Mutational series of a three-helix minibinder against protease inhibitor SIL-V2

The target was protease inhibitor SIL-V2, possibly a single domain of it.

Target sequence: SLYAPSALVLTIGQGDSASAGIQRAVTLSCMPTPSGTHPDARDACAQLRQADGKFDELTATKAGTYCTKEWNPVTVTATGVWEGQRVNYSHTFGNPCMAKAAKSTVFSF

Starting binder, 83 residues: NKKKKGKNLSKAEKLEILTKKLEKFIKLFKKMEKAGDDASDDDYEKLYKIFESIHESLAELNANDELFGEAYQKADDRVAAAQ

Predicted structure:
Amino acid sequence: SLYAPSALVLTIGQGDSASAGIQRAVTLSCMPTPSGTHPDARDACAQLRQADGKFDELTATKAGTYCTKEWNPVTVTATGVWEGQRVNYSHTFGNPCMAKAAKSTVFSF
Amino acid sequence: NKKKKGKNLSKAEKLEILTKKLEKFIKLFKKMEKAGDDASDDDYEKLYKIFESIHESLAELNANDELFGEAYQKADDRVAAAQ
């Protein structure tokens, strides 16, 4: 192709694995321009560029948030291509409160 | 007669179609990961076509389901909206 595409399927599901039941999904495409069903595709693509595609930076807990220690896991995934490279990312939060505490536009849908 | 795809399907039927597309996407993606550098341009083209098909299915659901839109708009409150 003439450019390095960035086309990702992002999911949020209940459970502690990437194969957990998917409850929400969006598409995110960042090349040639931000697009997809992601409600904030422009900002999500900017966040990924700022992080240089390092998804672990996107799942960091938001400061000042208090969560119970309830084990009710939520798993987020990103599958597809980022700037021409295949991406197969998942991260499991201990519960929905912890997932909300993440400072991530990419996984906020 | 009208186009049947997308206009006359229930939400449950649309979700089933989307689920099958997601499975197809993941299956092809895993094949490509196993192939590594040997994954062909044809495999990438097929992957992007399935991606576009997933996009169309999701866009139909978002247009017909205000709950998806509201949940996305309240990112800081997405847990409450998703519950």
């Amino acid at each position: 192709s003439l450019y390095a595409p960035s086309a990702l399927v992002l999911t949020i599901g209940q459970g502690d694995s990437a194969s957990a039941g998917i409850q929400r999904a969006v598409t995110l495409s960042c090349m040639p321009t931000p697009s997809g069903t992601h409600p904030d595709a422009r900002d999500a693509c900017a966040q990924l560029r700022q992080a240089d595609g390092k998804f672990d930076e996107l799942t960091a807990t938001k400061a000042g948030t208090y969560c119970t220690k309830e084990w009710n896991p939520v798993t987020v995934t990103a599958t597809g291509v980022w700037e021409g490279q295949r991406v197969n990312y998942s991260h499991t939060f201990g519960n929905p409160c912890m997932a909300k505490a993440a400072k991530s536009t990419v996984f906020s849908f | 007669n009208k186009k049947k795809k997308g206009k006359n399907l229930s939400k449950a039927e649309k979700l089933e179609i989307l689920t099958k597309k997601l499975e197809k996407f993941i299956k092809l993606f895993k094949k490509m990961e196993k192939a590594g550098d040997d994954a062909s341009d044809d495999d990438y083209e097929k992957l992007y076509k399935i991606f576009e098909s997933i996009h169309e299915s999701l866009a139909e659901l978002n247009a017909n389901d205000e709950l998806f839109g509201e949940a996305y708009q309240k990112a800081d409150d997405r847990v409450a909206a998703a519950q």

All structures and all effects on binding described here were computed by a structure prediction model; none was measured in a laboratory.

Step 1. The mutations were E33R + L58R + Y72Q, made in the starting binder, which was the first current lead. Glu33, on the binder's helix 1, hydrogen-bonded to and packed against target Asn88, a strand residue. Leu58, on helix 2, packed against target Ala25, Val26 and Thr37. Tyr72, on helix 3, had no steady contact with the target. Carrying E33R + L58R + Y72Q, the binder was predicted to be much weaker than the current lead, which was kept. The model gave no reliable placement for the variant, so its new contacts could not be read. A likely factor is charge: Arg33 would have put a positive group near target Arg86, although the three mutations were not separated.

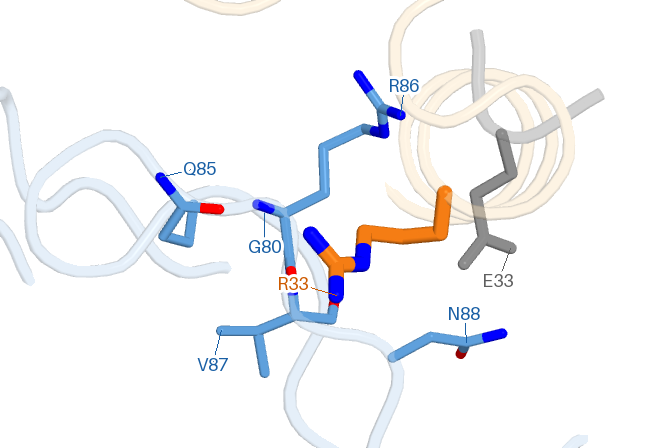
Close-up of E33R laid onto the earlier design's pose, with the old side chain in gray, the new one in orange and target residues, including Arg86 and Asn88, in blue. The close-ups each come from a single predicted structure, whose polar contacts are dashed; the text goes by what most predictions agree on, which may be fewer bonds.

Step 2. The mutations were Y48A + N62E + A71S, in the same lead. Tyr48, on helix 2, packed against target Pro5, Ala7 and Val81. Asn62, in a loop, and Ala71, on helix 3, had no steady target contact. When Y48A + N62E + A71S was introduced into the current lead, predicted binding was greatly weakened, and the lead stayed as it was. The variant's position on the target was too uncertain to give contacts. Y48A replaced a large aromatic ring with a methyl group, and this loss of packing surface probably contributed.

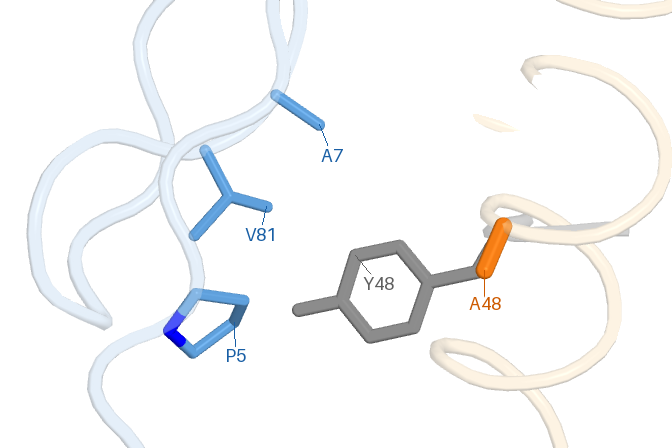
Close-up of Y48A, with target residues Pro5, Ala7 and Val81.

Step 3. The mutations were D37N + F51E + L58Y. Asp37, in the loop between helices 1 and 2, made only marginal contact with target Arg86. Phe51, on helix 2, packed against target Ala7, Leu8, Val9, Thr27 and Ser29, which all lie in strands. Leu58 again covered target Ala25, Val26 and Thr37. Predicted engagement of the target by the D37N + F51E + L58Y variant waned severely, and none of the mutations was kept. No trustworthy binding pose emerged. F51E set a negative charge against a largely hydrophobic patch, which is a plausible cause, though not an isolated one.

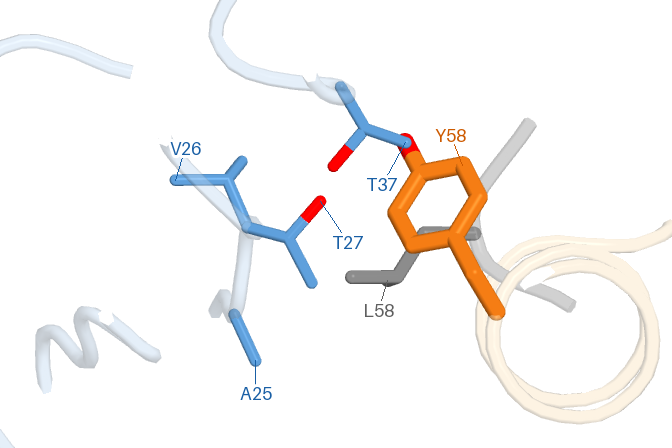
Close-up of L58Y, with target residues Ala25, Val26, Thr27 and Thr37.

Step 4. The mutations were F25N + F51Y + L58V. Phe25, on helix 1, packed against target Val9 and Thr79. Phe51 and Leu58 held the contacts described in Step 3. Carrying F25N + F51Y + L58V, the binder was expected to be far weaker than the current lead, which remained in place. The model was again unsure where the variant sat, so no contacts could be compared. F25N exchanged an aromatic ring for a small polar amide beside Val9, a probable loss of hydrophobic packing; the parts played by F51Y and L58V remained unknown.

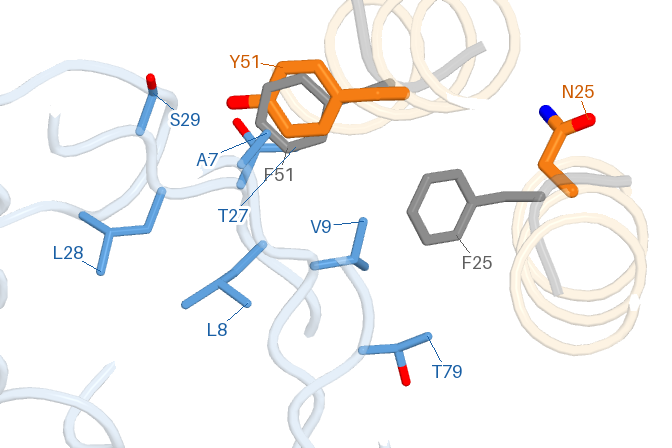
Close-up of F51Y and F25N, with target residues including Ala7, Leu8, Val9, Thr27 and Thr79.

Step 5. The mutations were D37E + Y48W + A59P. Asp37 lay at the edge of target Arg86, Tyr48 packed against target Pro5, Ala7 and Val81, and Ala59, near the end of helix 2, only grazed target Thr37. When D37E + Y48W + A59P was introduced into the current lead, predicted binding was greatly improved, and all three mutations were carried forward. The modelled pose shifted. Trp48 now packed against Ala7 alone, Glu37 stayed marginal to Arg86, and Pro59 had no steady contact. Elsewhere, the binder's Met32 gained packing on target Arg86, and Asp65, on helix 3, packed against target Arg24 and paired with Ala25 backbone to backbone. Leu58 lost its packing on Ala25 and Val26, and His55 its packing on Thr37. The gain probably reflects the new pose, including an acidic Asp65 beside basic Arg24, more than any one substitution.

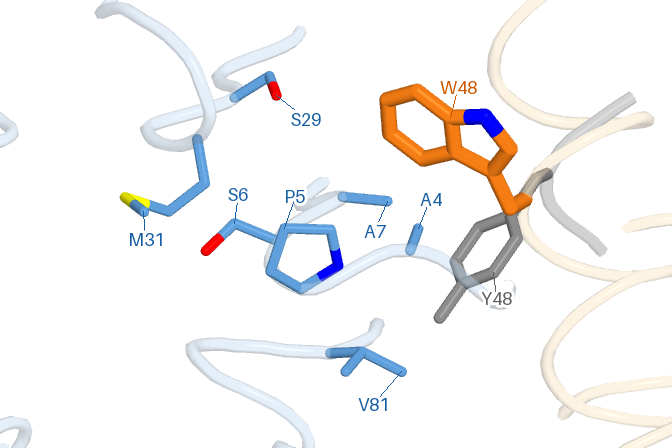
Close-up of Y48W, with target residues including Pro5, Ala7, Met31 and Val81.

Step 6. The mutations were H55D + F68A, in the lead from Step 5. His55, on helix 2, now packed against target Gly36. Phe68, on helix 3, packed against target Val9, Ala25, Val26 and Thr27 in the shifted pose. Predicted engagement of the target by the H55D + F68A variant intensified clearly, and both mutations were carried forward. Asp55 hydrogen-bonded to and packed against target Thr27, whereas Ala68 kept only its packing on Ala25. Glu33 no longer packed against Asn88. The polar match between Asp55 and Thr27 may have helped, but the contacts do not explain why so much Phe68 packing could be given up.

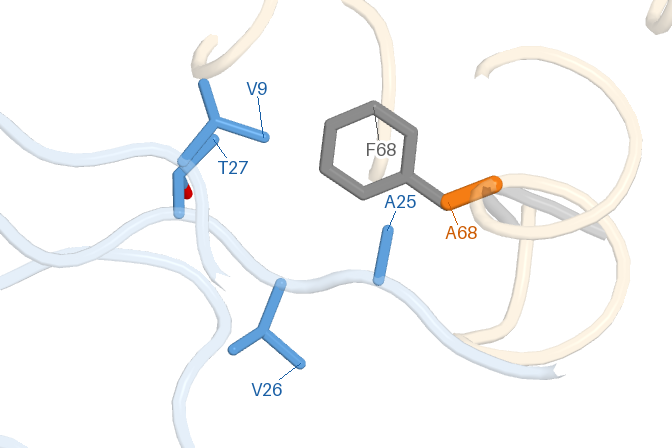
Close-up of F68A, with target residues Val9, Ala25, Val26 and Thr27.

Step 7. The mutations were D65A + Y72S + Q73V, all on helix 3. Asp65 packed against target Arg24 and paired with Ala25 through the backbone. Tyr72, idle in the starting pose, now packed against target Val9, Thr11 and Ile22 and hydrogen-bonded to Thr79. The Gln73 side chain hydrogen-bonded to the backbone of Ser19, Gly21 and Ile22 and packed against Ala20 and Ile22. Carrying D65A + Y72S + Q73V, the binder was predicted to be much weaker than the current lead, which was retained. No dependable pose was found. The mutations removed a charge, an aromatic ring and a hydrogen-bonding amide together, so the likely loss of contacts cannot be assigned to one position.

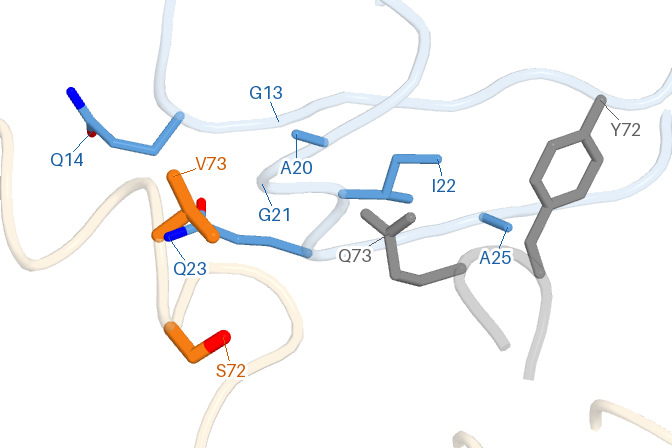
Close-up of Q73V and Y72S laid onto the earlier design's pose, with target residues including Ala20, Gly21 and Ile22.

Step 8. The mutations were F29L + G69Y. Phe29, on helix 1, packed against target Thr79, Gly80, Arg86, Val87 and Asn88. Gly69, on helix 3, ran close to target Ile22, Gln23, Arg24 and Ala25 with only slight contact. When F29L + G69Y was introduced into the current lead, binding was predicted to weaken greatly, and the lead was unchanged. The model did not commit to a pose. One possible reason is bulk: Tyr69 would have needed space where glycine has no side chain. The loss of the Phe29 ring may also have mattered.

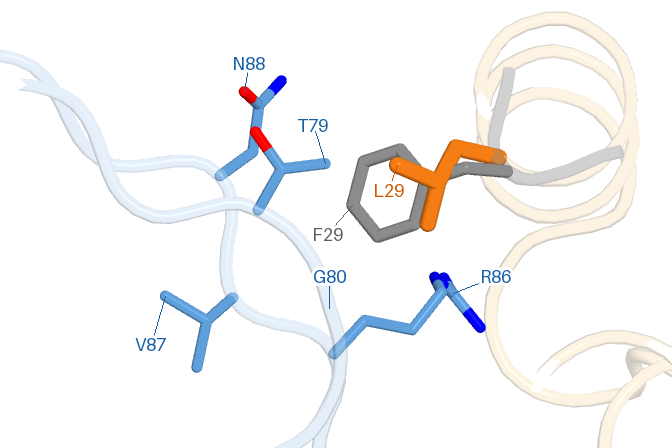
Close-up of F29L laid onto the earlier design's pose, with target residues Thr79, Gly80, Arg86, Val87 and Asn88.

Step 9. The mutations were L58I + E66Y. Leu58 now packed only against target Thr37, and Glu66, on helix 3, made slight contact with target Gln23 and Arg24. Predicted engagement of the target by the L58I + E66Y variant waned severely, and neither mutation was kept. This time the pose could be read. Tyr66 packed against Gln23, but Ile58 had no steady contact. Met32 lost its packing on Arg86, Glu33 its salt bridge with Arg86, and Asp55 its packing on Thr27. The added aromatic contact probably did not repay these losses, whichever mutation caused them.

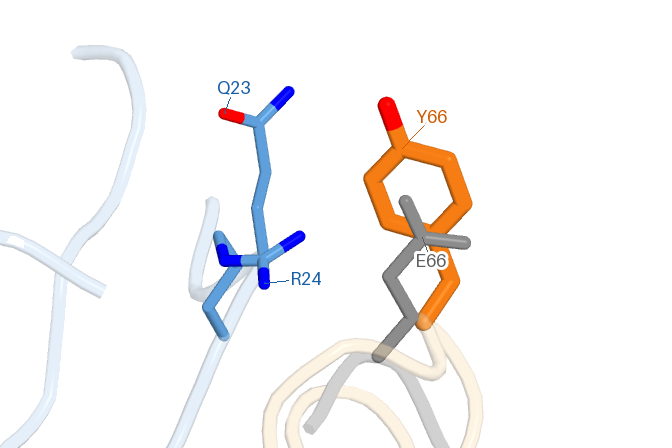
Close-up of E66Y, with target residues Gln23 and Arg24.

Step 10. The mutations were E33W + A68L + G69W. In the current lead, Glu33 formed a salt bridge with target Arg86 and a hydrogen bond to Asn88. Ala68 packed against target Ala25, and Gly69 lay close to the strand residues Gln23, Arg24 and Ala25. Carrying E33W + A68L + G69W, the binder was probably far weaker than the current lead, which stood. Its placement was too uncertain for contacts to be listed. E33W removed the negative charge facing Arg86, a likely cost, while the two larger helix 3 side chains may have added others.

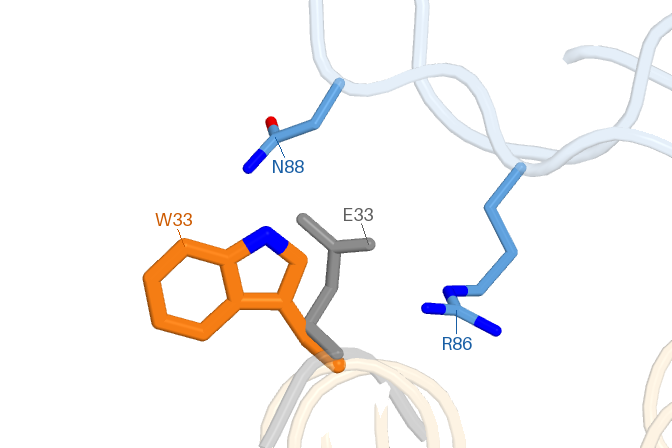
Close-up of E33W laid onto the earlier design's pose, with target residues Arg86 and Asn88.

Step 11. The mutations were W48M + F51H + D65E. Trp48 packed against target Ala7; Phe51 against Ala7, Leu8, Val9, Thr27 and Ser29; and Asp65 against Arg24, with its backbone pairing to Ala25. When W48M + F51H + D65E was introduced into the current lead, predicted binding was left essentially unchanged, and the mutations were not adopted. Met48 reached Pro5, Ala7 and Val81. His51 kept Ala7, Leu8 and Thr27, and its side chain hydrogen-bonded to the backbone of Leu8. Glu65 kept the backbone pairing, packed against Arg24 and Val26, and formed a salt bridge with Arg24. Contacts gained and lost probably balanced, with the acidic group at position 65 preserved.

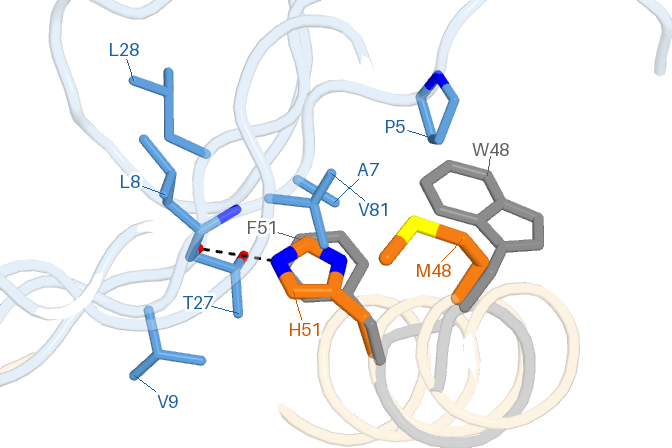
Close-up of F51H and W48M, with target residues including Pro5, Ala7, Leu8, Val9 and Val81.

Step 12. The mutations were F29D + A39Q + G69E. Phe29 packed across target Thr79, Gly80, Arg86, Val87 and Asn88. Ala39, in the loop after helix 1, lay at the margin of Arg86, and Gly69 ran beside Ile22 to Ala25. Predicted engagement of the target by the F29D + A39Q + G69E variant waned severely, and the lead was kept. No pose could be relied on. F29D replaced a broad aromatic surface with a small charged group, which probably cost packing, although G69E and A39Q were not tested apart from it.

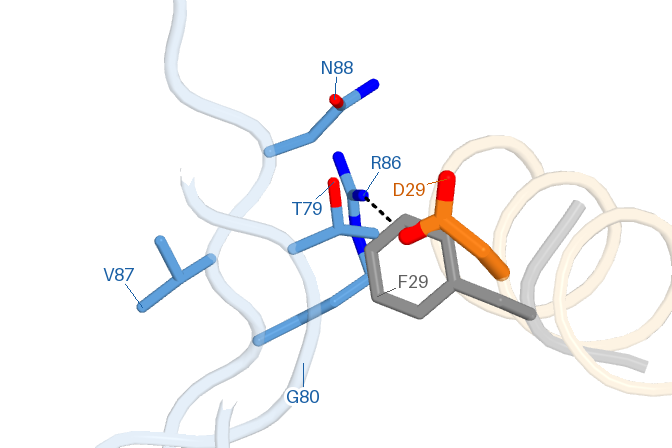
Close-up of F29D, with target residues Thr79, Gly80, Arg86, Val87 and Asn88.

Step 13. The mutations were F25Q + W48E + D65L. Phe25 packed against target Val9 and Thr79, Trp48 against Ala7, and Asp65 against Arg24 while pairing with the Ala25 backbone. Carrying F25Q + W48E + D65L, the binder was expected to be much weaker than the current lead, which did not change. The model offered no clear placement. Two aromatic side chains were replaced by polar or charged ones and the acid near Arg24 was lost, a combination that probably undermined both packing and charge pairing.

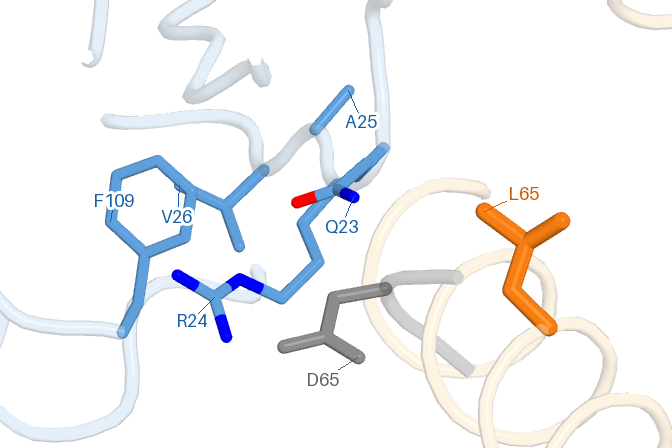
Close-up of D65L laid onto the earlier design's pose, with target residues including Arg24, Ala25 and Val26.

Step 14. The mutations were F29Y + Q73M. Phe29 held its five-residue packing surface, and the Gln73 side chain hydrogen-bonded to the backbone of target Ser19, Gly21 and Ile22. When F29Y + Q73M was introduced into the current lead, binding was predicted to weaken, though less drastically than in Step 13, and the lead was retained. Tyr29 kept all the Phe29 packing and added side-chain hydrogen bonds to the backbone of Val87 and Asn88. Met73 packed against Gly21 and Ile22 without hydrogen bonds. Met32 and Glu33 lost their contacts with Arg86. The loss of the polar Gln73 contacts is a likely contributor, but F29Y cannot be excluded.

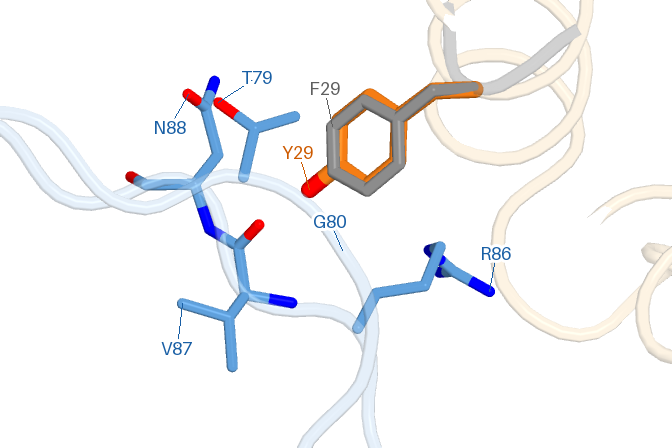
Close-up of F29Y, with target residues Thr79, Gly80, Arg86, Val87 and Asn88.

Step 15. The mutations were F29E + A39G + L58Q. Phe29 packed as before, Ala39 made slight contact with target Arg86, and Leu58 packed against Thr37. Predicted engagement of the target by the F29E + A39G + L58Q variant waned severely, and nothing was carried forward. Glu29 formed a salt bridge with Arg86 but packed only against Thr79. Gly39 and Gln58 had no steady contact. Met32 lost its packing on Arg86, Glu33 its salt bridge and Tyr44 its hydrogen bond to the same residue. The new charge pair probably could not replace the lost aromatic packing and the other Arg86 contacts.

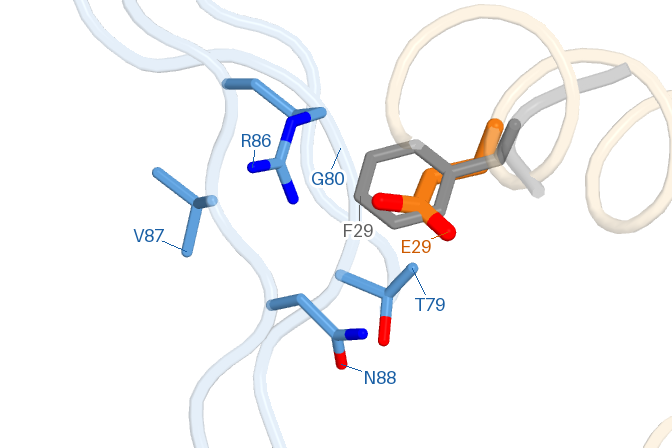
Close-up of F29E, with target residues Thr79, Gly80, Arg86, Val87 and Asn88.

Step 16. The mutations were Y44F + G69W + D77E. Tyr44, on helix 2, packed against target Val81 and Arg86 and hydrogen-bonded to Arg86. Gly69 lay along Ile22 to Ala25, and Asp77, on helix 3, barely reached Ser19. Carrying Y44F + G69W + D77E, the binder was predicted to be far weaker than the current lead, which was kept. The variant could not be placed with confidence. Y44F removed the hydroxyl group and with it a probable hydrogen bond to Arg86, but the bulk of Trp69 is an equally plausible cause.

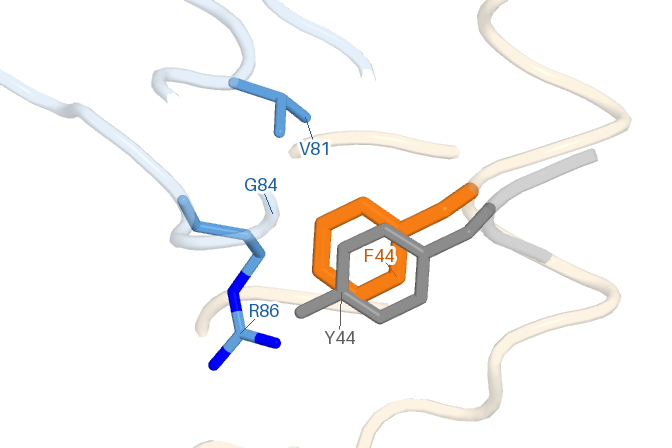
Close-up of Y44F laid onto the earlier design's pose, with target residues Val81, Gly84 and Arg86.

The best design overall was the lead from Step 6, which carried D37E + Y48W + H55D + A59P + F68A and was predicted to bind far more strongly than the starting binder.

Final binder: NKKKKGKNLSKAEKLEILTKKLEKFIKLFKKMEKAGEDASDDDYEKLWKIFESIDESLPELNANDELAGEAYQKADDRVAAAQ

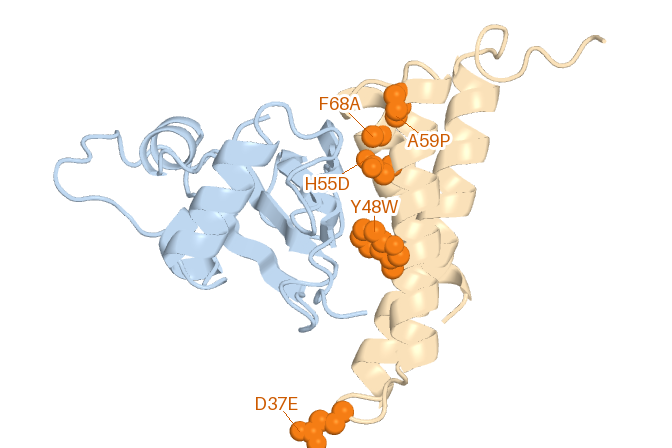
The whole final complex, with the target in pale blue, the binder in pale orange and the side chains that differ from the start as orange spheres.

What this target wants from a binder, as far as the predictions show, is an aromatic and hydrophobic face bordered by well-placed acids. On helix 1, the predictions favor Phe at 25 and 29; polar or charged replacements always came with large losses, and even F29Y came with a weaker design. An acid at 33 suits Arg86, since neither Arg nor Trp was tolerated in the combinations tried. On helix 2, they favor Tyr44 for Arg86 and a large side chain at 48 near Ala7, where Trp or Met fared better than Ala or Glu. Position 51 favors Phe, with His a possible alternative, and 58 favors Leu, since all five replacements accompanied large losses. Asp55 is supported by its contact with Thr27.

On helix 3, the predictions favor Asp or Glu at 65 beside Arg24, a small residue at 68, Gly at 69, Tyr at 72 and Gln at 73 for the backbone around Gly21. Things to avoid are charge within the hydrophobic strand surface, a positive group near Arg86, and bulk at 69. Because every step combined mutations, these are preferences at each position rather than proven individual effects.